# Antibody Fv variants against ribonuclease P protein

The target is the ribonuclease P protein component from an Actinomycetota bacterium.

Target sequence: MLARDQRLHPRSRVRSTIRHGRRVRSGPIVVHYVPDLARPRAAVVVGRGFGGAVQRHRRQRQVRHALADVWDRLPGGSYVVRALPADATYQELTHSLEAAVSRL

Starting Fv, with heavy (HC) and light (LC) chains each numbered sequentially: VH: EVQLVQSGAEVKKPGSSVKVSCKASGYTLAFFPMHWVRQAPGQSLEWIGYIDLFSGETDYNQKFKNRATLTVDNPTNTAYMELSSLRSEDTAFYYCVNGNPSKYYWGQGTLVTVSS VL: DIQLTQSPSTLSASVGDRVTITCRASESLSDGKKNYLTWFQQKPGKAPKLLMYAASKLASGVPSRFSGSGSGTEFTLTISSLQPDDFATYYCQQTLDERLSFGQGTKVEVK

Here is the predicted structure of the unmutated complex.
């Protein structure tokens, strides 16, 4: 779970990160990254194509937990992690996220 | 290669304003959030504020909130810091800086001298 | 905002000496995983040069005689055997918050 001070805000920063950040796809996720001097901050996005509200919220929680597991390896800046519509276990999400981060 | 190039030194009178430019070259991506800091001769570094160059969002050190304005001109890949109502205490080197905690890109610095 | 206080303000030393500089923060610079403290070296007329980040990690190209330690609110920069190139002013900086702040500096000068 991401703490409030780990979350990327406001929504204009989230949109800017998606539009202009470095983009790395790894399996069921896409990472958008904008470097900055300060600590990492992240947002998780699950699009309308993923399913209903319950399915989106569950996947959102899974990705947030995976982010917490890799947090100490994140370089400073802004992150948006977008979940693609795909079946994936928690372990597969964590592995994909680690792979994406190593390519930053 | 990422490079930040600032405008040249300026001599200003008290009460006037100065606008320092900082042009990025290499990549457009080098223009993700820009911080401005200053250093009076023989003194410590002092944070002025930052601007997110794509969203235009800013935040300022309270000390400068009513006098400093940070802007960006995206077509020219250039950030600006304007400081108004100048005083002799504003005499300093002004730097633009960005990057991440493991790699900093500093401008070369701009000396602003405020004297009668 | 987060305040950083360095000690000492000035340090006289000779080549070969072990030098230790302390930085204290007004609040913890830890998020439970990392300590968001950076060290810079600055020589007159130059922009600061990155030495250490995340409290203890050497920046690229920095000699191994530089080391950093500490956590939470107290941090140290150590030069194990001072060299002529190391006479400079050293600053700590926090990167926990986007509203950056810096220590007042420690000048290391020839004894």
């Amino acid at each position: 779970m991401l703490a409030r001070d780990q979350r990327l805000h406001p929504r204009s920063r989230v949109r800017s990160t998606i539009r202009h950040g470095r983009r790395v796809r790894s399996g069921p996720i896409v990472v958008h990254y904008v470097p900055d001097l300060a600590r990492p901050r992240a947002a998780v996005v699950v699009g309308r194509g993923f399913g209903g509200a319950v399915q989106r919220h569950r996947r959102q929680r899974q990705v947030r937990h995976a982010l917490a597991d890799v947090w100490d390896r994140l370089p400073g800046g802004s992150y948006v992690v977008r979940a693609l519509p795909a079946d994936a276990t928690y372990q597969e999400l964590t592995h994909s996220l680690e792979a994406a981060v190593s390519r930053l | 290669e990422v490079q930040l190039v600032q405008s040249g030194a300026e001599v200003k009178k008290p009460g006037s304003s100065v606008k320092v430019s900082c042009k990025a070259s290499g990549y457009t991506l080098a223009f993700f959030p820009m911080h401005w800091v200053r250093q009076a001769p023989g003194q410590s570094l002092e944070w002025i504020g930052y601007i997110d160059l794509f969203s235009g969002e800013t935040d300022y050190n309270q000390k400068f909130k009513n006098r400093a304005t940070l802007t960006v001109d995206n077509p020219t890949n250039t950030a600006y810091m304007e400081l108004s109502s100048l005083r002799s205490e504003d005499t300093a080197f002004y730097y633009c800086v960005n990057g991440n905690p493991s790699k900093y890109y500093w401008g070369q610095g701009t000396l602003v001298t405020v004297s009668s | 905002d987060i305040q950083l206080t360095q000690s000492p303000s000035t340090l006289s030393a000779s080549v070969g000496d072990r030098v230790t500089i302390t930085c204290r923060a007004s609040e913890s610079l830890s998020d439970g995983k990392k300590n968001y403290l950076t060290w810079f070296q600055q020589k007159p007329g130059k922009a600061p040069k990155l030495l250490m980040y995340a409290a203890s990690k050497l920046a690229s190209g920095v000699p191994s005689r530089f080391s950093g330690s500490g956590s939470g609110t107290e941090f140290t920069l150590t030069i194990s055997s001072l060299q002529p190139d190391d006479f400079a002013t050293y600053y700590c900086q926090q990167t926990l918050d986007e509203r950056l702040s810096f220590g007042q500096g420690t000048k290391v000068e020839v004894k």

All structures and binding effects described here are model predictions, not experimental findings.

## 1. HC G99R + LC T95V

HC Gly99 forms backbone hydrogen bonds with the target's Asp36 and Leu37 (target residues carry no chain label). LC Thr95 rests against Leu37 and pairs with the Arg39 backbone. Predicted affinity falls sharply, and the starting design remains the baseline. No reliable complex emerges. Arginine may crowd the close backbone approach that glycine allows, though valine could also contribute.

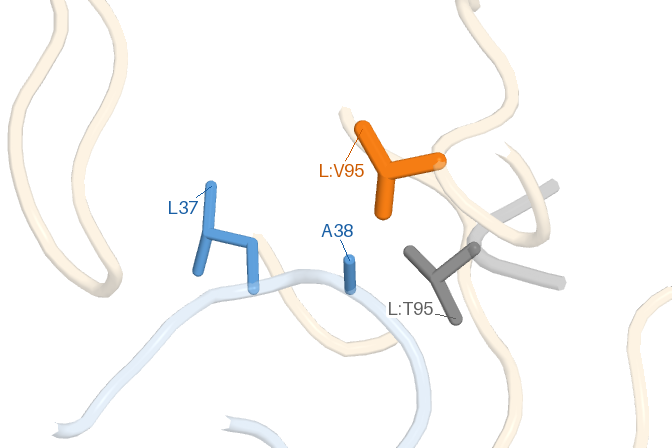
LC T95V beside target Leu37 and Ala38, with the old side chain gray, the new one orange and target residues blue. Only one of the repeated predictions is pictured each time, with dashes for its possible hydrogen bonds; the description keeps to bonds found in a majority of the models.

## 2. HC Y104F + LC L96M

HC Tyr104 touches Leu37, while LC Leu96 lies against Arg39 and hydrogen-bonds to it through its own backbone. The result is a large predicted loss. The model cannot place this variant with confidence, so the cost of such conservative substitutions is unexplained.

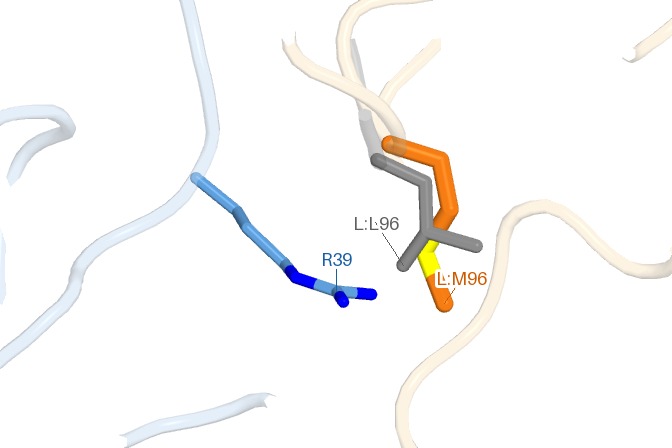
LC L96M beside target Arg39.

## 3. HC E57T + HC G99D

HC Glu57 contacts Pro10 and hydrogen-bonds to Ser12, and HC Gly99 holds the backbone of Asp36 and Leu37. Predicted binding is greatly reduced, leaving no dependable structure. Aspartate would add bulk and negative charge near Asp36, and threonine may be too short to reach Ser12.

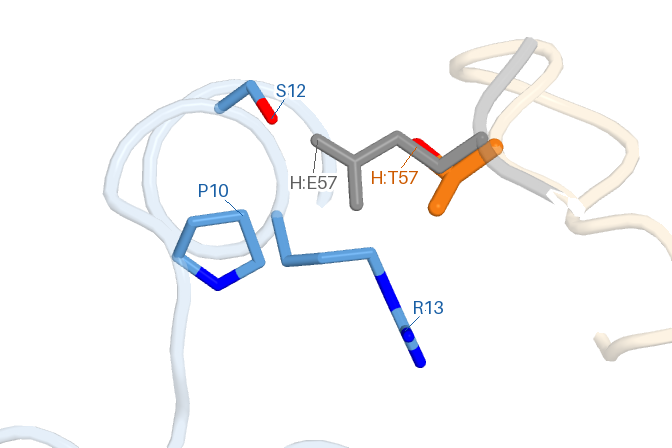
HC E57T, overlaid on the baseline pose, with target Pro10, Ser12 and Arg13.

## 4. HC V97L + LC Y36L

HC Val97 sits against Leu37, and LC Tyr36 against Arg39 and Pro40. The modelled interface deteriorates badly, and the binding mode becomes uncertain. Losing the broad aromatic surface at LC 36 is one possible cause; crowding around Leu37 is another.

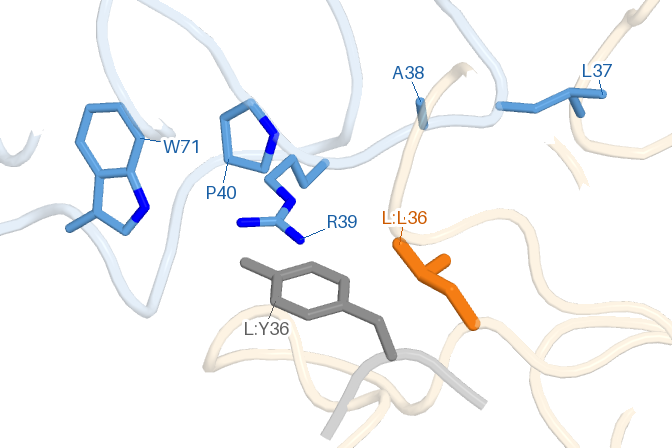
LC Y36L with target Leu37, Arg39, Pro40 and Trp71.

## 5. HC F32Y + LC L96Y

HC Phe32 covers Val34 and Pro35, while LC Leu96 engages Arg39. Predicted affinity rises, and this variant becomes the baseline.

LC Tyr96 keeps the Arg39 contacts and adds a hydrogen bond to Asp5, whereas HC Tyr32 touches only Pro35. Nearby, LC Glu98 gains a salt bridge to Arg13 and loses its packing against Arg41. Tyrosine plausibly suits LC 96 because its ring can lie along arginine while its hydroxyl reaches aspartate, but neither substitution is tested alone.

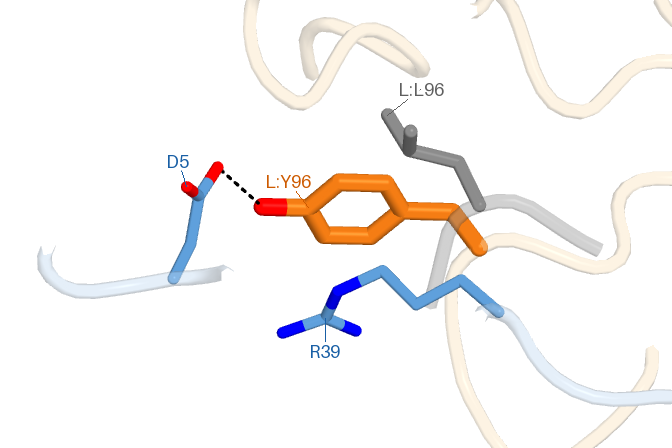
LC L96Y with target Asp5 and Arg39.

## 6. HC Y104F + LC Y36H

HC Tyr104 meets Leu37, and LC Tyr36 spans Arg39 and Pro40. The modelled interaction gets weaker. HC Phe104 still touches Leu37, but LC His36 retains only Arg39. The smaller ring may cover this target loop less well, although a cost from HC Phe104 cannot be excluded.

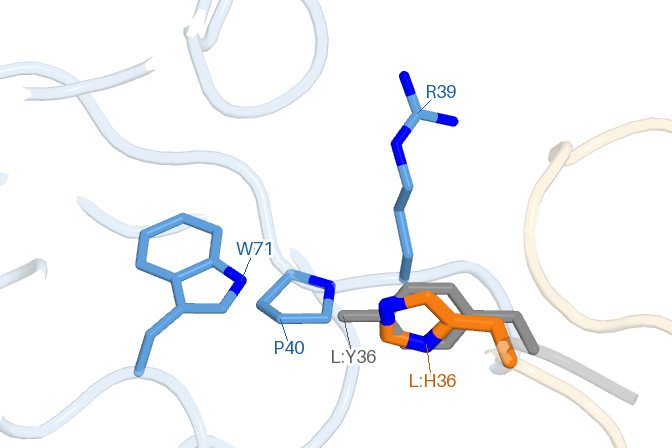
LC Y36H with target Arg39, Pro40 and Trp71.

## 7. LC D31N + LC Y96T

LC Asp31 hydrogen-bonds to Trp71 and, through its backbone, to Gln6. LC Tyr96 links Asp5 and Arg39. Predicted affinity falls steeply, and no trustworthy pose is found. Threonine probably lacks the reach for Asp5, while asparagine removes a negative charge and may accept the Trp71 hydrogen bond less well.

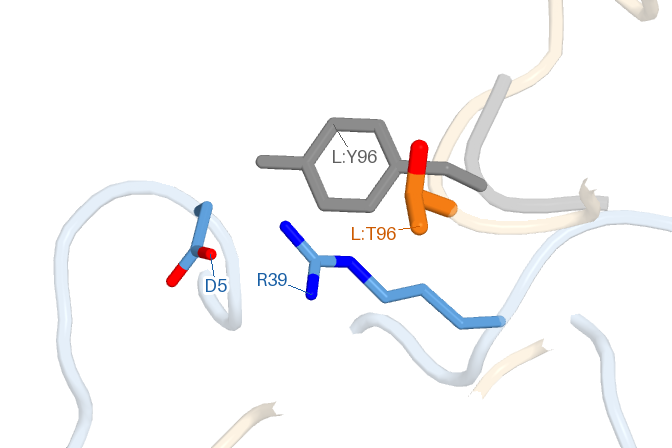
LC Y96T with target Asp5 and Arg39.

## 8. HC Y32F + LC Y96Q

HC Tyr32 rests on Pro35, and LC Tyr96 contacts Asp5 and Arg39. Predicted binding is reduced. HC Phe32 keeps Pro35, LC Gln96 touches and hydrogen-bonds to Arg39, and LC Glu98 regains packing against Arg41. The Asp5 bond is gone, however, which suggests that glutamine only partly replaces tyrosine.

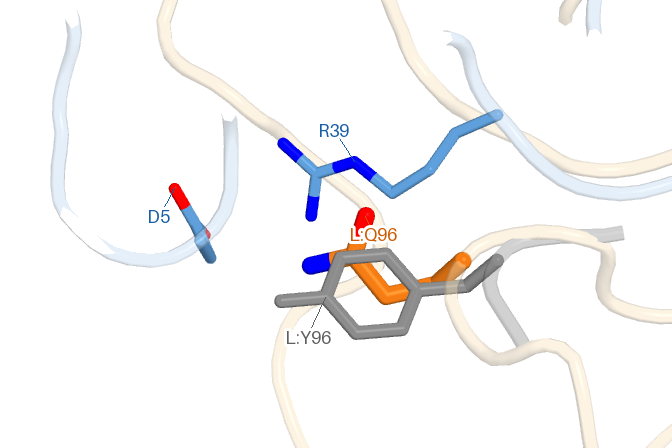
LC Y96Q with target Asp5 and Arg39.

## 9. HC Y104M + LC K33W

HC Tyr104 borders Leu37, while LC Lys33 lies along Trp71 and hydrogen-bonds to the Ala68 backbone. Predicted binding is essentially unchanged, so the baseline stays. HC Met104 maintains the Leu37 contact. LC Trp33 preserves lysine's contacts and also reaches Gln6 and Asp72. Both substitutions seem tolerated, unless their effects cancel, but the extra contacts bring no net benefit.

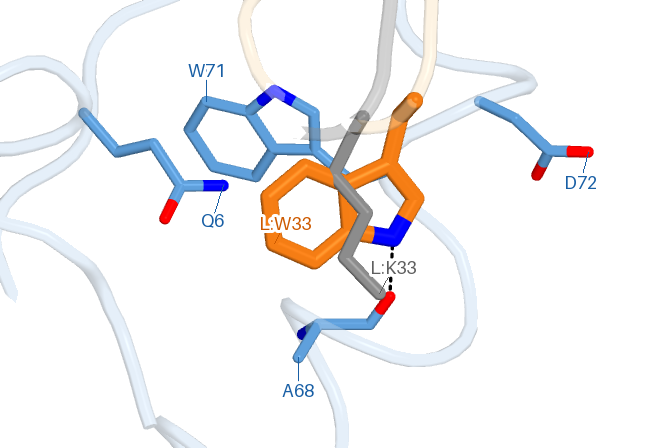
LC K33W with target Gln6, Ala68, Trp71 and Asp72.

## 10. HC Y32W + HC Y104I

HC Tyr32 and HC Tyr104 contact Pro35 and Leu37, respectively. The modelled interface improves, and both substitutions enter the baseline.

The new side chains keep the same partners. Elsewhere, HC Asn100 gains a hydrogen bond to Tyr33 and contact with Gly76, and LC Tyr36 gains a hydrogen bond to Trp71. A broad indole suits proline and an aliphatic side chain suits leucine, so the benefit may come from better nonpolar fit, from adjustments in neighbouring loops, or both.

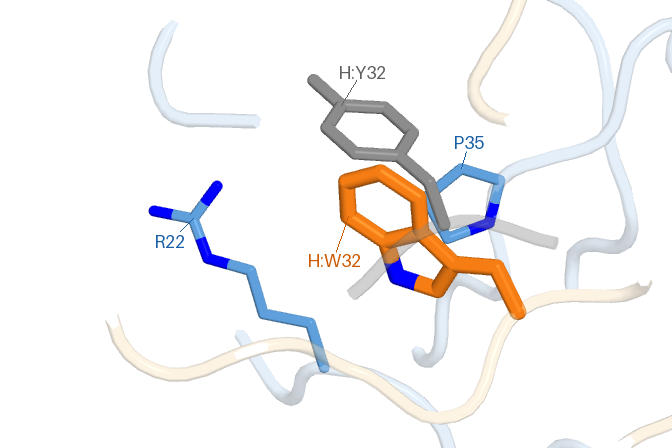
HC Y32W with target Arg22 and Pro35.

## 11. LC D31W + LC K33R

LC Asp31 touches Gln6 and hydrogen-bonds to Trp71. LC Lys33 contacts Trp71 and bonds to the Ala68 backbone. The modelled interaction gets much weaker.

LC Trp31 lies against Gln6 and Trp71 without the hydrogen bond, and LC Arg33 trades lysine's contacts for a salt bridge to Asp72. Hydrogen bonds from LC Tyr36 to Trp71 and from LC Lys57 to the Asp72 backbone also disappear. The bulkier pair appears to disrupt the polar network around Trp71.

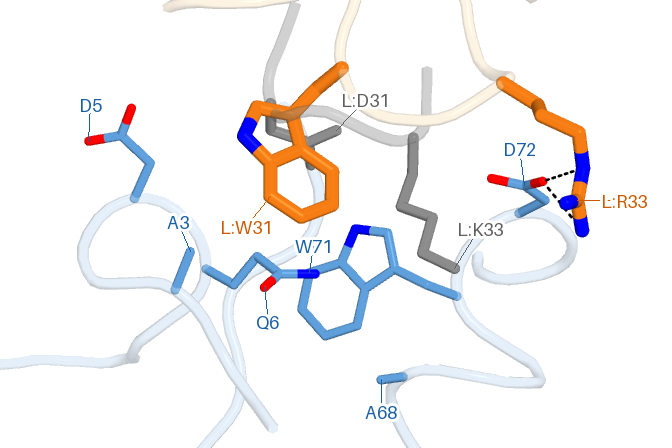
LC D31W + LC K33R with target Gln6, Ala68, Trp71 and Asp72.

## 12. LC Y36V + LC D97E

LC Tyr36 covers Arg39 and Pro40 and bonds to Trp71, whereas LC Asp97 only grazes Ala38 and Arg39. A large predicted loss follows. LC Val36 keeps just Arg39, and LC Glu97 stays peripheral. Removing the tyrosine ring and hydroxyl is the likelier cause, even though LC Lys34 picks up contact with Pro40.

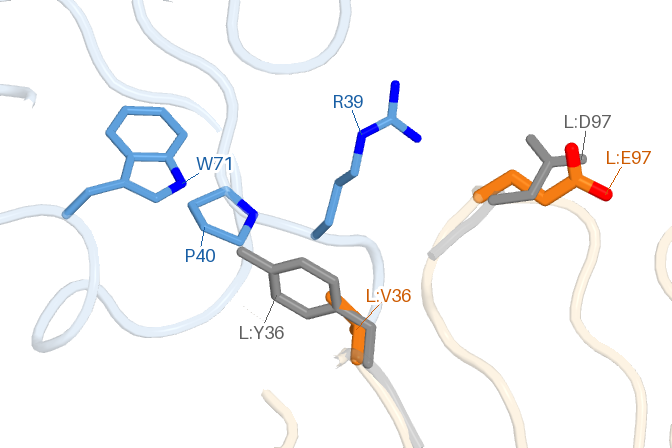
LC Y36V + LC D97E with target Arg39, Pro40 and Trp71.

## 13. HC S102D + LC Y96D

HC Ser102 makes marginal contact with Pro75, and LC Tyr96 engages Asp5 and Arg39. Predicted binding is strongly reduced.

HC Asp102 remains marginal. LC Asp96 and LC Asp31 form salt bridges to Arg39, but tyrosine's packing and hydrogen bonds vanish. Arg13 also switches its salt bridge from LC Glu98 to HC Asp52. Charge pairing with Arg39 seems a poor substitute for the ring, particularly with acidic Asp5 nearby.

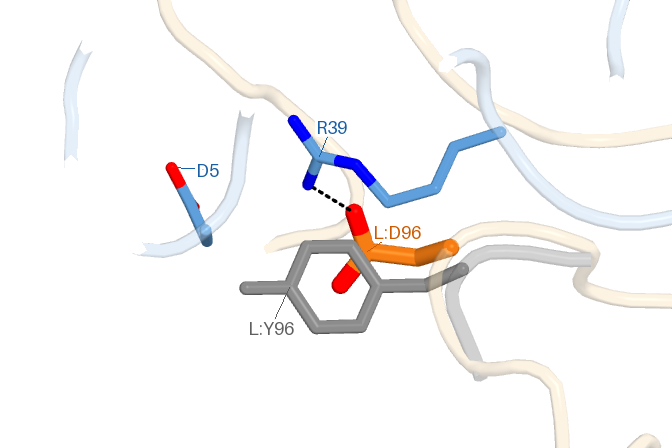
LC Y96D with target Asp5 and Arg39.

## 14. HC W32F + HC H35I

HC Trp32 lies on Pro35, while HC His35 hydrogen-bonds to Asp36 and touches Leu37. The modelled interface deteriorates severely, with no reliable placement of the Fv. Phenylalanine at HC 32 supports a defined complex in earlier designs, so suspicion falls mainly on isoleucine, whose side chain cannot hydrogen-bond to Asp36.

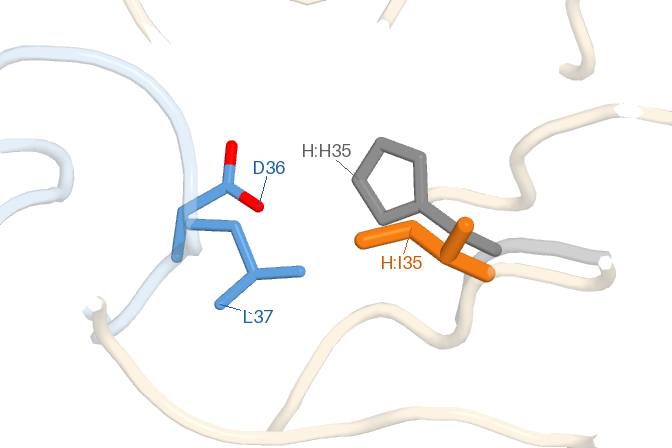
HC H35I with target Asp36 and Leu37.

## 15. HC G99K + LC K34Y

HC Gly99 pairs with the backbone of Asp36 and Leu37. LC Lys34 touches Asp72 and bonds to the Leu74 backbone. Predicted affinity falls far below the baseline, and the new contacts cannot be assigned confidently. A side chain at HC 99 may again obstruct the target loop, while tyrosine at LC 34 removes a positive charge suited to carbonyls near a helix end.

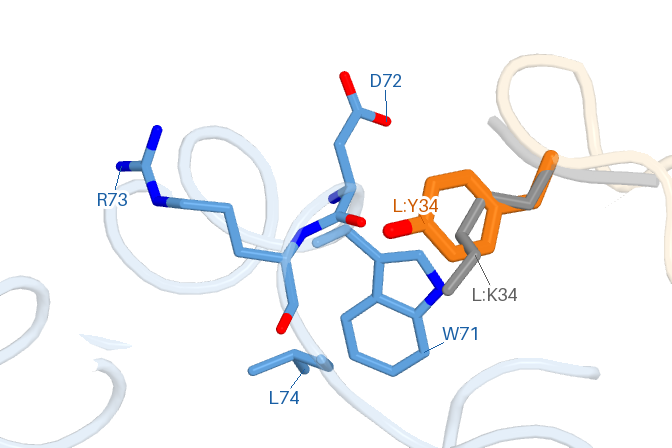
LC K34Y, overlaid on the baseline pose, with target Trp71, Asp72, Arg73 and Leu74.

## 16. HC D52M + HC N100I

In the baseline, HC Asp52 only brushes Ser16, while HC Asn100 hydrogen-bonds to Tyr33 and touches Gly76. The pair gives a large predicted gain and is carried forward.

HC Met52 lies against Arg13, and HC Ile100 contacts Pro35 and Pro75. The Tyr33 hydrogen bond is lost, as are those joining HC Gly99 to Asp36, LC Tyr36 to Trp71 and LC Lys57 to Asp72. Nonpolar packing against the prolines and the arginine's long side chain probably outweighs these losses, though each substitution's share is unknown.

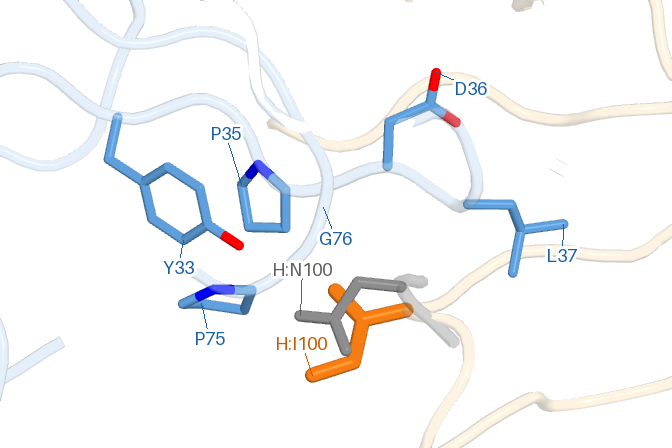
HC N100I with target Tyr33, Pro35, Pro75 and Gly76.

## Final design

Variant 16 is the best overall, with predicted binding greatly improved over the start. It carries HC F32W + HC D52M + HC N100I + HC Y104I + LC L96Y.

Final sequence: VH: EVQLVQSGAEVKKPGSSVKVSCKASGYTLAFWPMHWVRQAPGQSLEWIGYIMLFSGETDYNQKFKNRATLTVDNPTNTAYMELSSLRSEDTAFYYCVNGIPSKIYWGQGTLVTVSS VL: DIQLTQSPSTLSASVGDRVTITCRASESLSDGKKNYLTWFQQKPGKAPKLLMYAASKLASGVPSRFSGSGSGTEFTLTISSLQPDDFATYYCQQTYDERLSFGQGTKVEVK

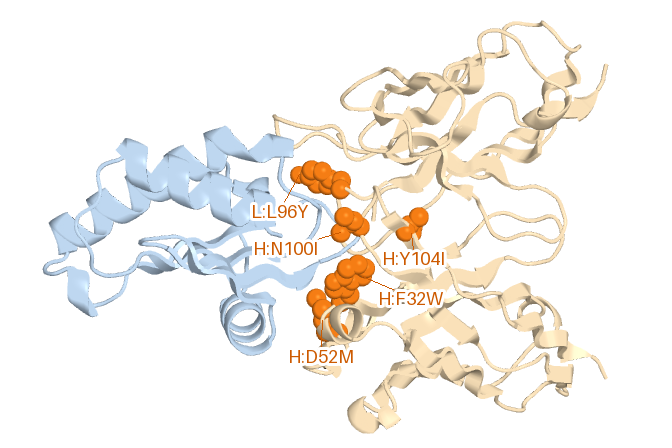
The final complex, with the target pale blue, the binder pale orange and side chains that differ from the start as orange spheres.

## What the predictions favor

Because substitutions come in pairs, preferences at single positions are inferences. The modelled interface centres on the target stretch from Pro35 to Arg41. The predictions favor nonpolar packing here: tryptophan at HC 32 on Pro35, isoleucine at HC 100 against Pro35 and Pro75, and isoleucine at HC 104 on Leu37. They also favor glycine at HC 99 for backbone pairing, histidine at HC 35 for Asp36, and tyrosines at LC 36 and LC 96 around Arg39, the latter reaching Asp5.

Around this core, LC Asp31 and LC Lys34 supply hydrogen bonds in the Trp71 to Leu74 segment. Arg13 meets HC Met52 and forms salt bridges with HC Glu57 and LC Glu98, which also pairs with Arg41.

The predictions argue against adding a large or charged side chain at HC 99, shrinking either of those LC tyrosines, or giving up the polar contacts of HC His35, LC Asp31 and LC Lys34. New salt bridges that displace existing packing and hydrogen bonds bring no predicted advantage.